User: The target is arsenate reductase from Bdellovibrionales.

Target sequence: MWTIYHNPKCSKSREALALLQSHSSDVHVIEYLKDAPTVDELKDLIRHLQGPASALVRTKEDLYQELQFDLGSEEQIVTNLSQYPQLLERPIVIKSEVSPQHIARIAVVARPVELILPLLQSESSSST

Starting binder: SQRDRRLAAALLEDPADVESEEKREARSRRAKRRFREEYRETGDPELIRLFHMYDYVFNGRVYDPETTPPMTEEEFLRMLQ

Predicted starting complex, target first:
């Protein structure tokens, strides 16, 4: 199963979605500007993220330049991103492998989009 | 407040967030190098299919797994030169 934190107004987010949909019919799309992630969802995301939690933050936004919260603090990151979802970097792609014995998740900030490709290779072991 | 205006502006993010032709070409070259290196190490034929999908999406084309003819290994290697 695939999940993407998507912004339809972002070309890189549209590229990532197109790539996922070319590969799989099981893509869950979250428009995070309409459905902001909760603090708990962000903590879970960071737990599975390949890369630093600071990669989730759009630091070039005027709002970040004003707030300047500590990118070394996971707590400040999740608190501010849940309150200000426009600060969330996009796209975020999550691969979830659910089996009777195990649930495995891997998350990437797909900038550039080709960072999704290694996750798609691992999917080749999936049935049907 | 000024913060409220900045929040509203962020929500109106321009989808024409322009990637220069040079940056776009550089991104393509890095992706092709990554495919070349991975294929050299693994020989995994799935990389041919994944590259084909990536190339379509990169060029704004719709890839259809049911109707798009598969890329041959010869074509794949030629495109990665």

All structures and binding outcomes discussed here are computed predictions, not measurements.

What happens with E13K and L50R together in the binder?

Advisor: The pair is predicted to impair binding, so the starting design remains the parent. Binder L50, on helix 3, rests against target L120 and Q121, while loop residue E13 only grazes target K9. The variant cannot be placed reliably on the target. A charge beside L120 may be unfavorable, but either substitution could be responsible.

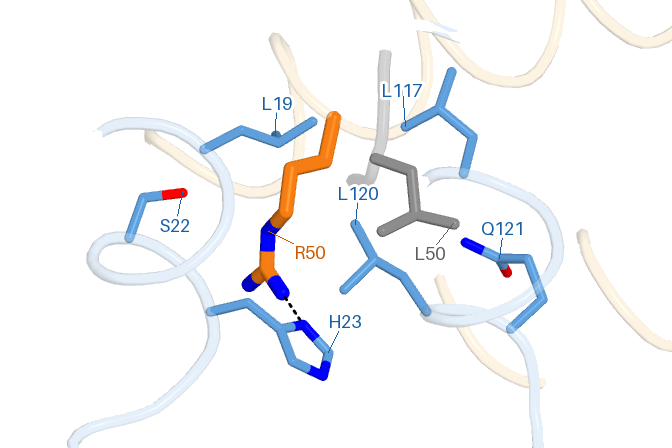
L50R near target L120 and Q121, with the old side chain gray, the new one orange and target residues blue. Dashes in these pictures mark polar contacts in a single prediction; the text goes by what most predictions agree on, which may be fewer bonds.

User: And L50S alone?

Advisor: It underperforms in silico and is dropped. Leucine's packing against target L120 and Q121 gives way to an uncertain binding mode. Serine is probably too small and polar to cover that patch.

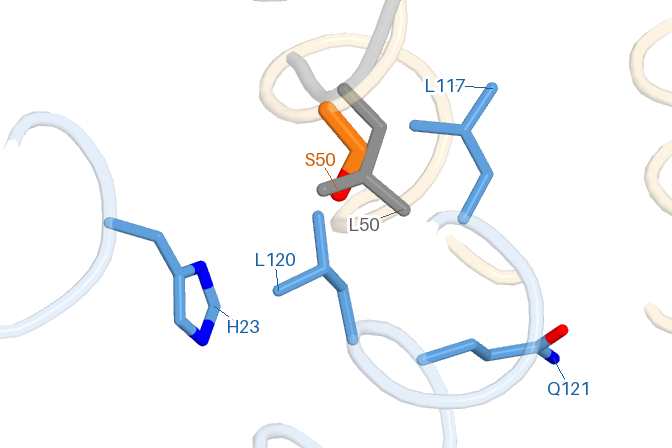
L50S beside target L117, L120 and Q121.

User: What does Y63H do?

Advisor: It is expected to reduce affinity, so the parent stands. Binder Y63 lies in a loop against target S22, and no dependable complex emerges with histidine. The smaller, more polar ring may offer less packing surface.

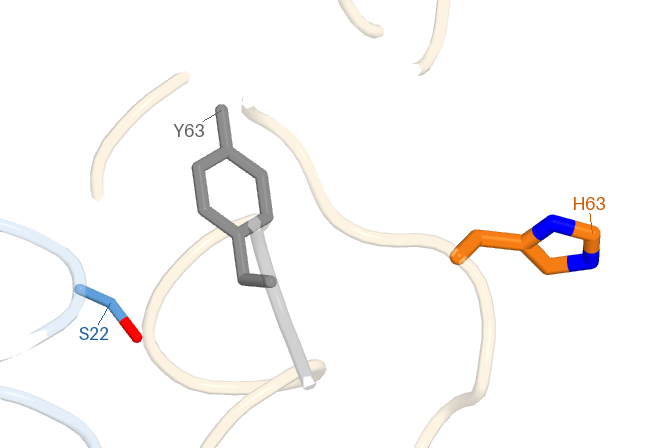
Y63H near target S22, with the variant overlaid on the parent's pose.

User: How does R34Y fare?

Advisor: R34Y is predicted to improve binding, and this variant becomes the parent. On binder helix 2, arginine only brushes target E114 and L115. Tyrosine packs against target L117 and P118 and hydrogen bonds to Q121, which suggests that a ring with a polar tip suits this partly nonpolar surface. The binder also shifts, its R30 gaining a salt bridge to target E114 as its A31 loses contact there.

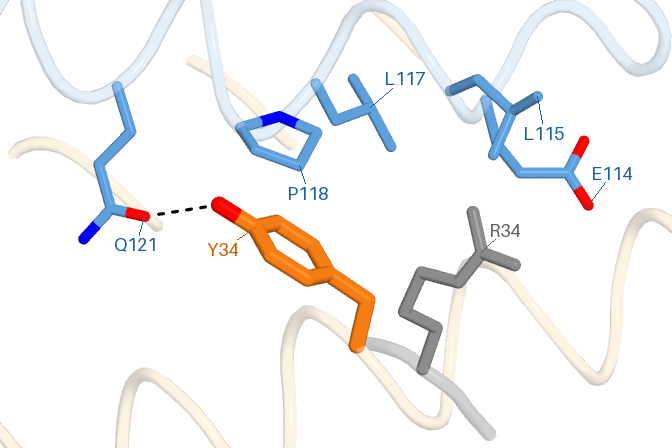
R34Y among target E114, L115, L117, P118 and Q121.

User: What about R27H with M53W?

Advisor: Together they are predicted to be strongly deleterious, and neither is kept. Binder R27, on helix 2, forms a salt bridge with target E15 and lies along P112 and E114. Binder M53, on helix 3, meets target S22 and H23. The variant has no convincing placement. Histidine may lack the reach and charge, or tryptophan may be too bulky, but their effects cannot be separated.

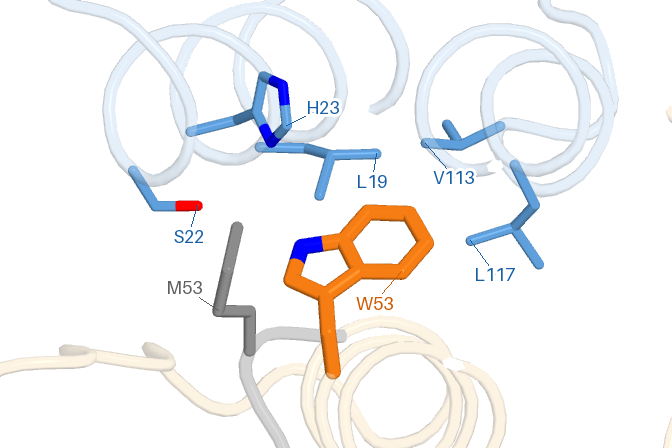
M53W near target L19, S22 and H23.

User: And D17W with Y34M?

Advisor: This variant underperforms badly in silico and is set aside. In the parent, loop residue D17 touches target C10 and forms salt bridges with R90 and R111, while binder Y34 engages target L117, P118 and Q121. The new contacts are too uncertain to describe. Losing either the carboxylate or the phenol ring could matter.

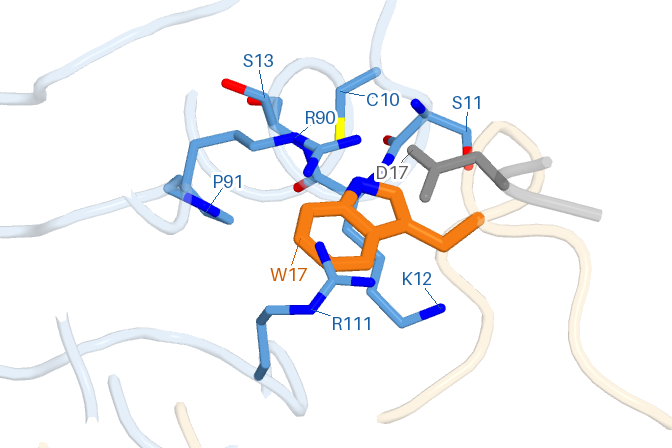
D17W near target C10, R90 and R111, overlaid on the parent's pose.

User: What is the effect of R30F?

Advisor: It is expected to enhance affinity greatly and joins R34Y in the parent. This helix 2 position trades its salt bridge with target E114 for packing against the same residue. E114 in turn gains a salt bridge from binder R27 and a hydrogen bond from binder Y54. Plausibly, the ring covers the glutamate's nonpolar stem while those neighbors satisfy its charged end.

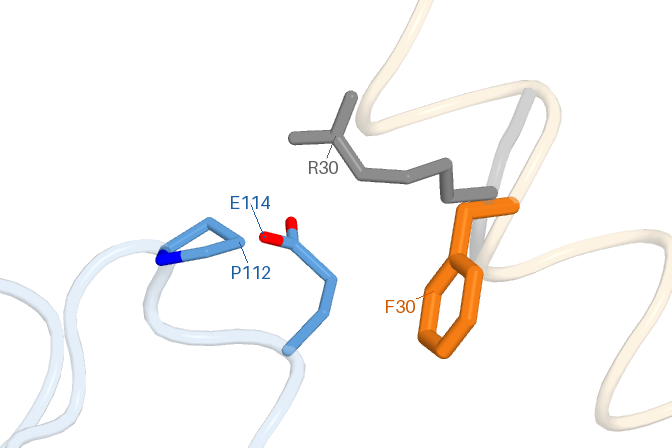
R30F beside target P112 and E114.

User: How do D17E and V57I do together?

Advisor: They are predicted to impair binding, so the parent is unchanged. Binder E17 keeps the salt bridge to target R111 but loses the one to R90. On helix 3, I57 retains valine's contacts with target A18 and L19, but not E15. Each substitution adds just one carbon, hinting that fit is sensitive to size at one or both sites.

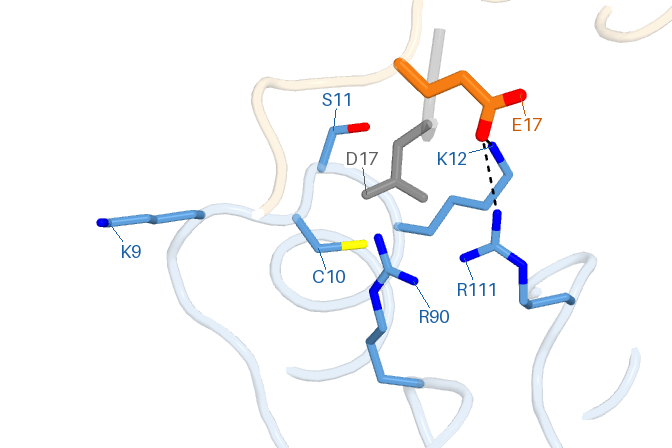
D17E near target R90 and R111.

User: What about V18I and E38M?

Advisor: The combination is predicted to be neutral and is not carried forward. Binder loop position 18 has no lasting target contact with either side chain. On helix 2, methionine preserves E38's packing against target Q121 but gives up the hydrogen bond, so that bond may contribute little.

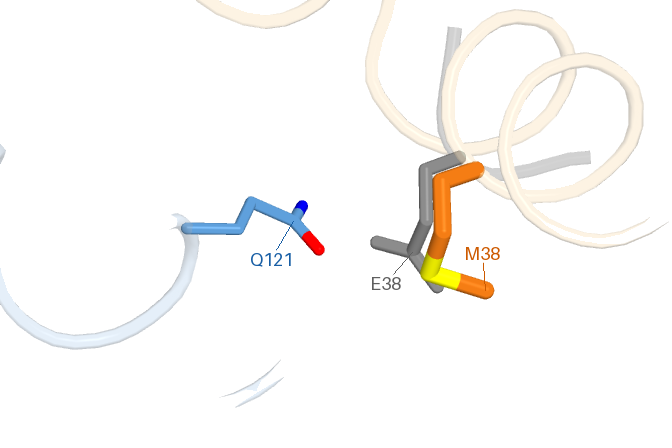
E38M beside target Q121.

User: And E41R with D44N?

Advisor: This variant outperforms the parent in silico and replaces it. Neither binder position, 41 on helix 2 or 44 in the following loop, contacts the target consistently before or after. The contacts therefore do not explain the gain, and neither substitution can be credited alone.

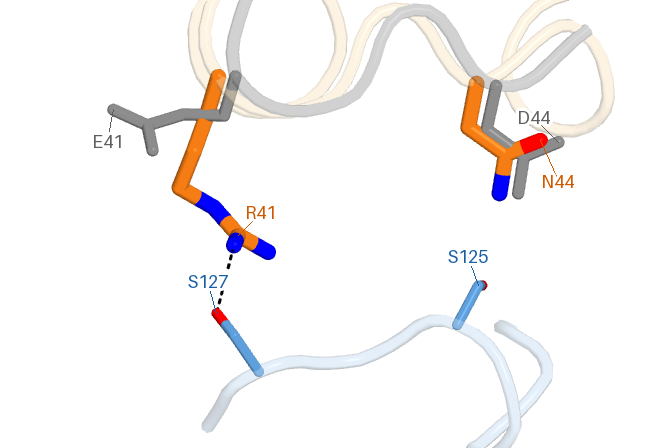
E41R and D44N, shown with target S125 and S127.

User: What does E38Y do?

Advisor: Affinity is expected to fall, so E38 stays. Tyrosine packs against target Q121 instead of hydrogen bonding to it, and binder E13 loses its hydrogen bonds to target S11. Since the methionine variant also lacks the Q121 bond at no apparent cost, the ring's bulk or the change at E13 seems a likelier cause.

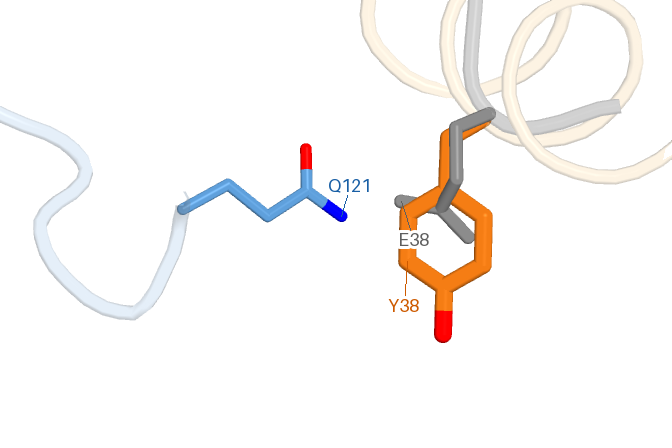
E38Y beside target Q121.

User: How about D17W by itself?

Advisor: It is predicted to impair binding severely and is discarded. Tryptophan cannot reproduce aspartate's salt bridges to target R90 and R111, and the binder no longer settles into a reliable position. Alongside the glutamate variant, this suggests that a short acidic side chain suits the two arginines.

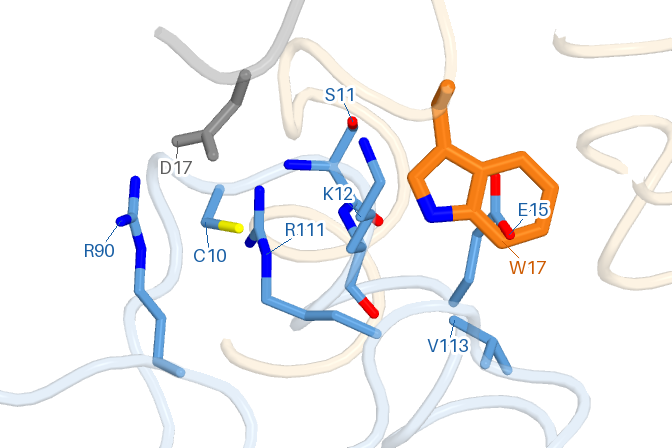
D17W superimposed on the parent's pose, near target K12, R90 and R111.

User: What happens with F30D?

Advisor: A large reduction in affinity is expected, and F30 is retained. Phenylalanine leans on target E114, whereas aspartate makes no persistent target contact. It offers neither the ring's surface nor the original arginine's complementary charge, and E114 may repel it.

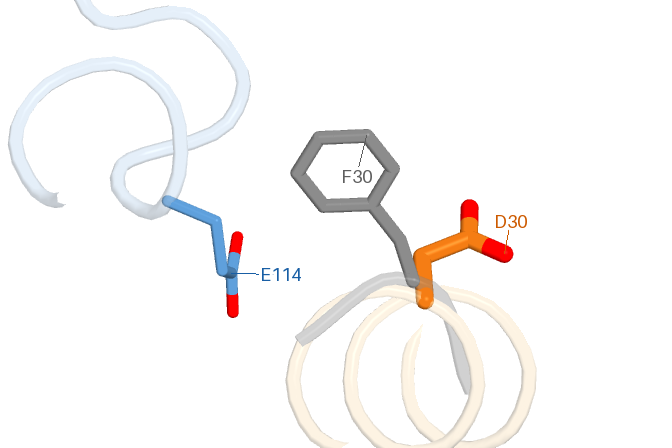
F30D near target E114.

User: And Y34A?

Advisor: Y34A is predicted to be highly deleterious, so tyrosine stays. Alanine loses the contacts with target L117, P118 and Q121. Binder F30 also leaves target E114, and binder E38 loses its bond to Q121. New contacts from binder R24 to target E15 and binder E46 to target Q121 do not compensate. The tyrosine appears to help seat helix 2 as a whole.

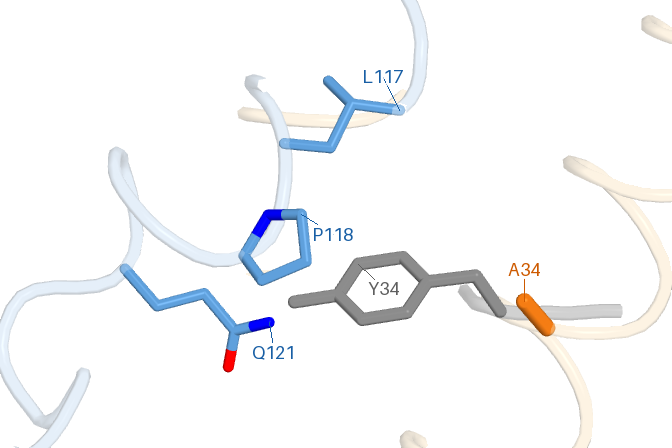
Y34A near target L117, P118 and Q121.

User: How does F35L compare?

Advisor: It underperforms the parent by a wide margin in silico and is not kept. On binder helix 2, F35 packs against target L117, while leucine holds no steady contact, although binder A31 now meets target E114. Hydrophobicity alone seems insufficient without the ring's reach and shape.

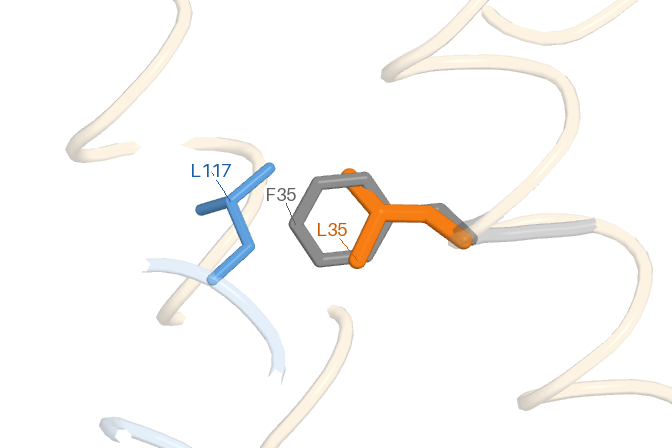
F35L beside target L117.

User: What about R27W?

Advisor: It is expected to reduce affinity sharply, leaving the parent in place. Binder R27 pairs with both target E15 and E114 and lies against P112, while the tryptophan variant yields no trustworthy arrangement. A rigid, neutral ring presumably cannot replace a long cation between two acids, which also fits the variant containing R27H.

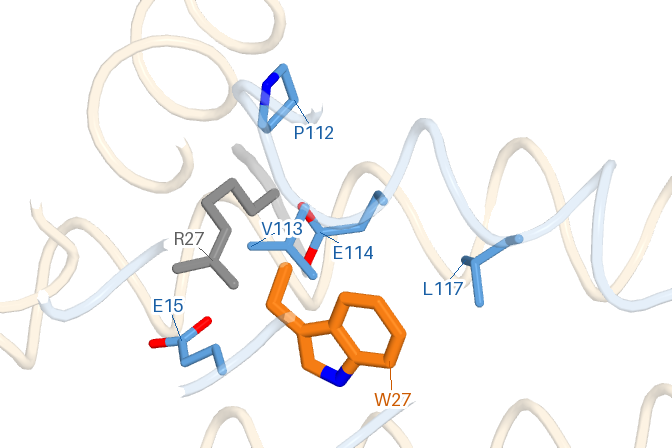
R27W overlaid on the parent's pose, near target E15, P112 and E114.

User: Which design ranks highest, and what does this target want from a binder?

Advisor: The best carries R30F, R34Y, E41R and D44N, and it far outperforms the starting design in silico.

Its sequence: SQRDRRLAAALLEDPADVESEEKREARSRFAKRYFREEYRRTGNPELIRLFHMYDYVFNGRVYDPETTPPMTEEEFLRMLQ

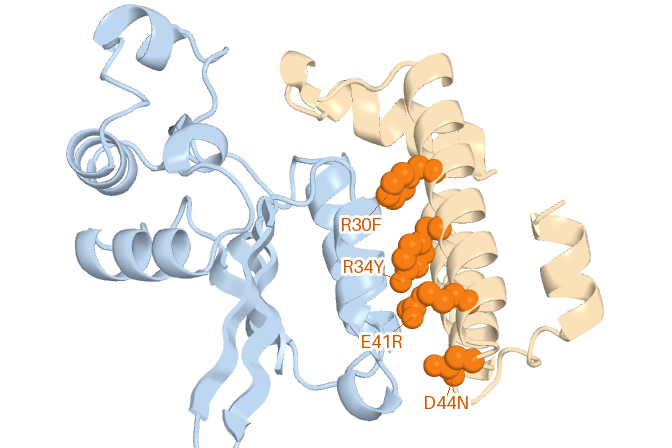
The whole final complex, with the target pale blue, the binder pale orange and side chains that differ from the start as orange spheres.

The predictions favor an aromatic face on binder helix 2: F30 against target E114, Y34 across L117 and P118 with a hydrogen bond to Q121, and F35 against L117. They also favor matched charges, with binder R27 spanning target E15 and E114, and a short acid at binder position 17 meeting target R90 and R111.

Elsewhere, they support leucine at binder position 50 against target L120 and Q121, and tyrosine at 63 against target S22. Binder M53 and V57 add packing, though their substitutions come only in pairs. Binder R41 and N44 are favored together, for reasons the contacts leave open.

The predictions argue against replacing the charged anchors at binder positions 17 and 27 with bulky rings, shrinking the aromatic side chains, putting an acid at 30, making 50 polar or placing tyrosine at 38.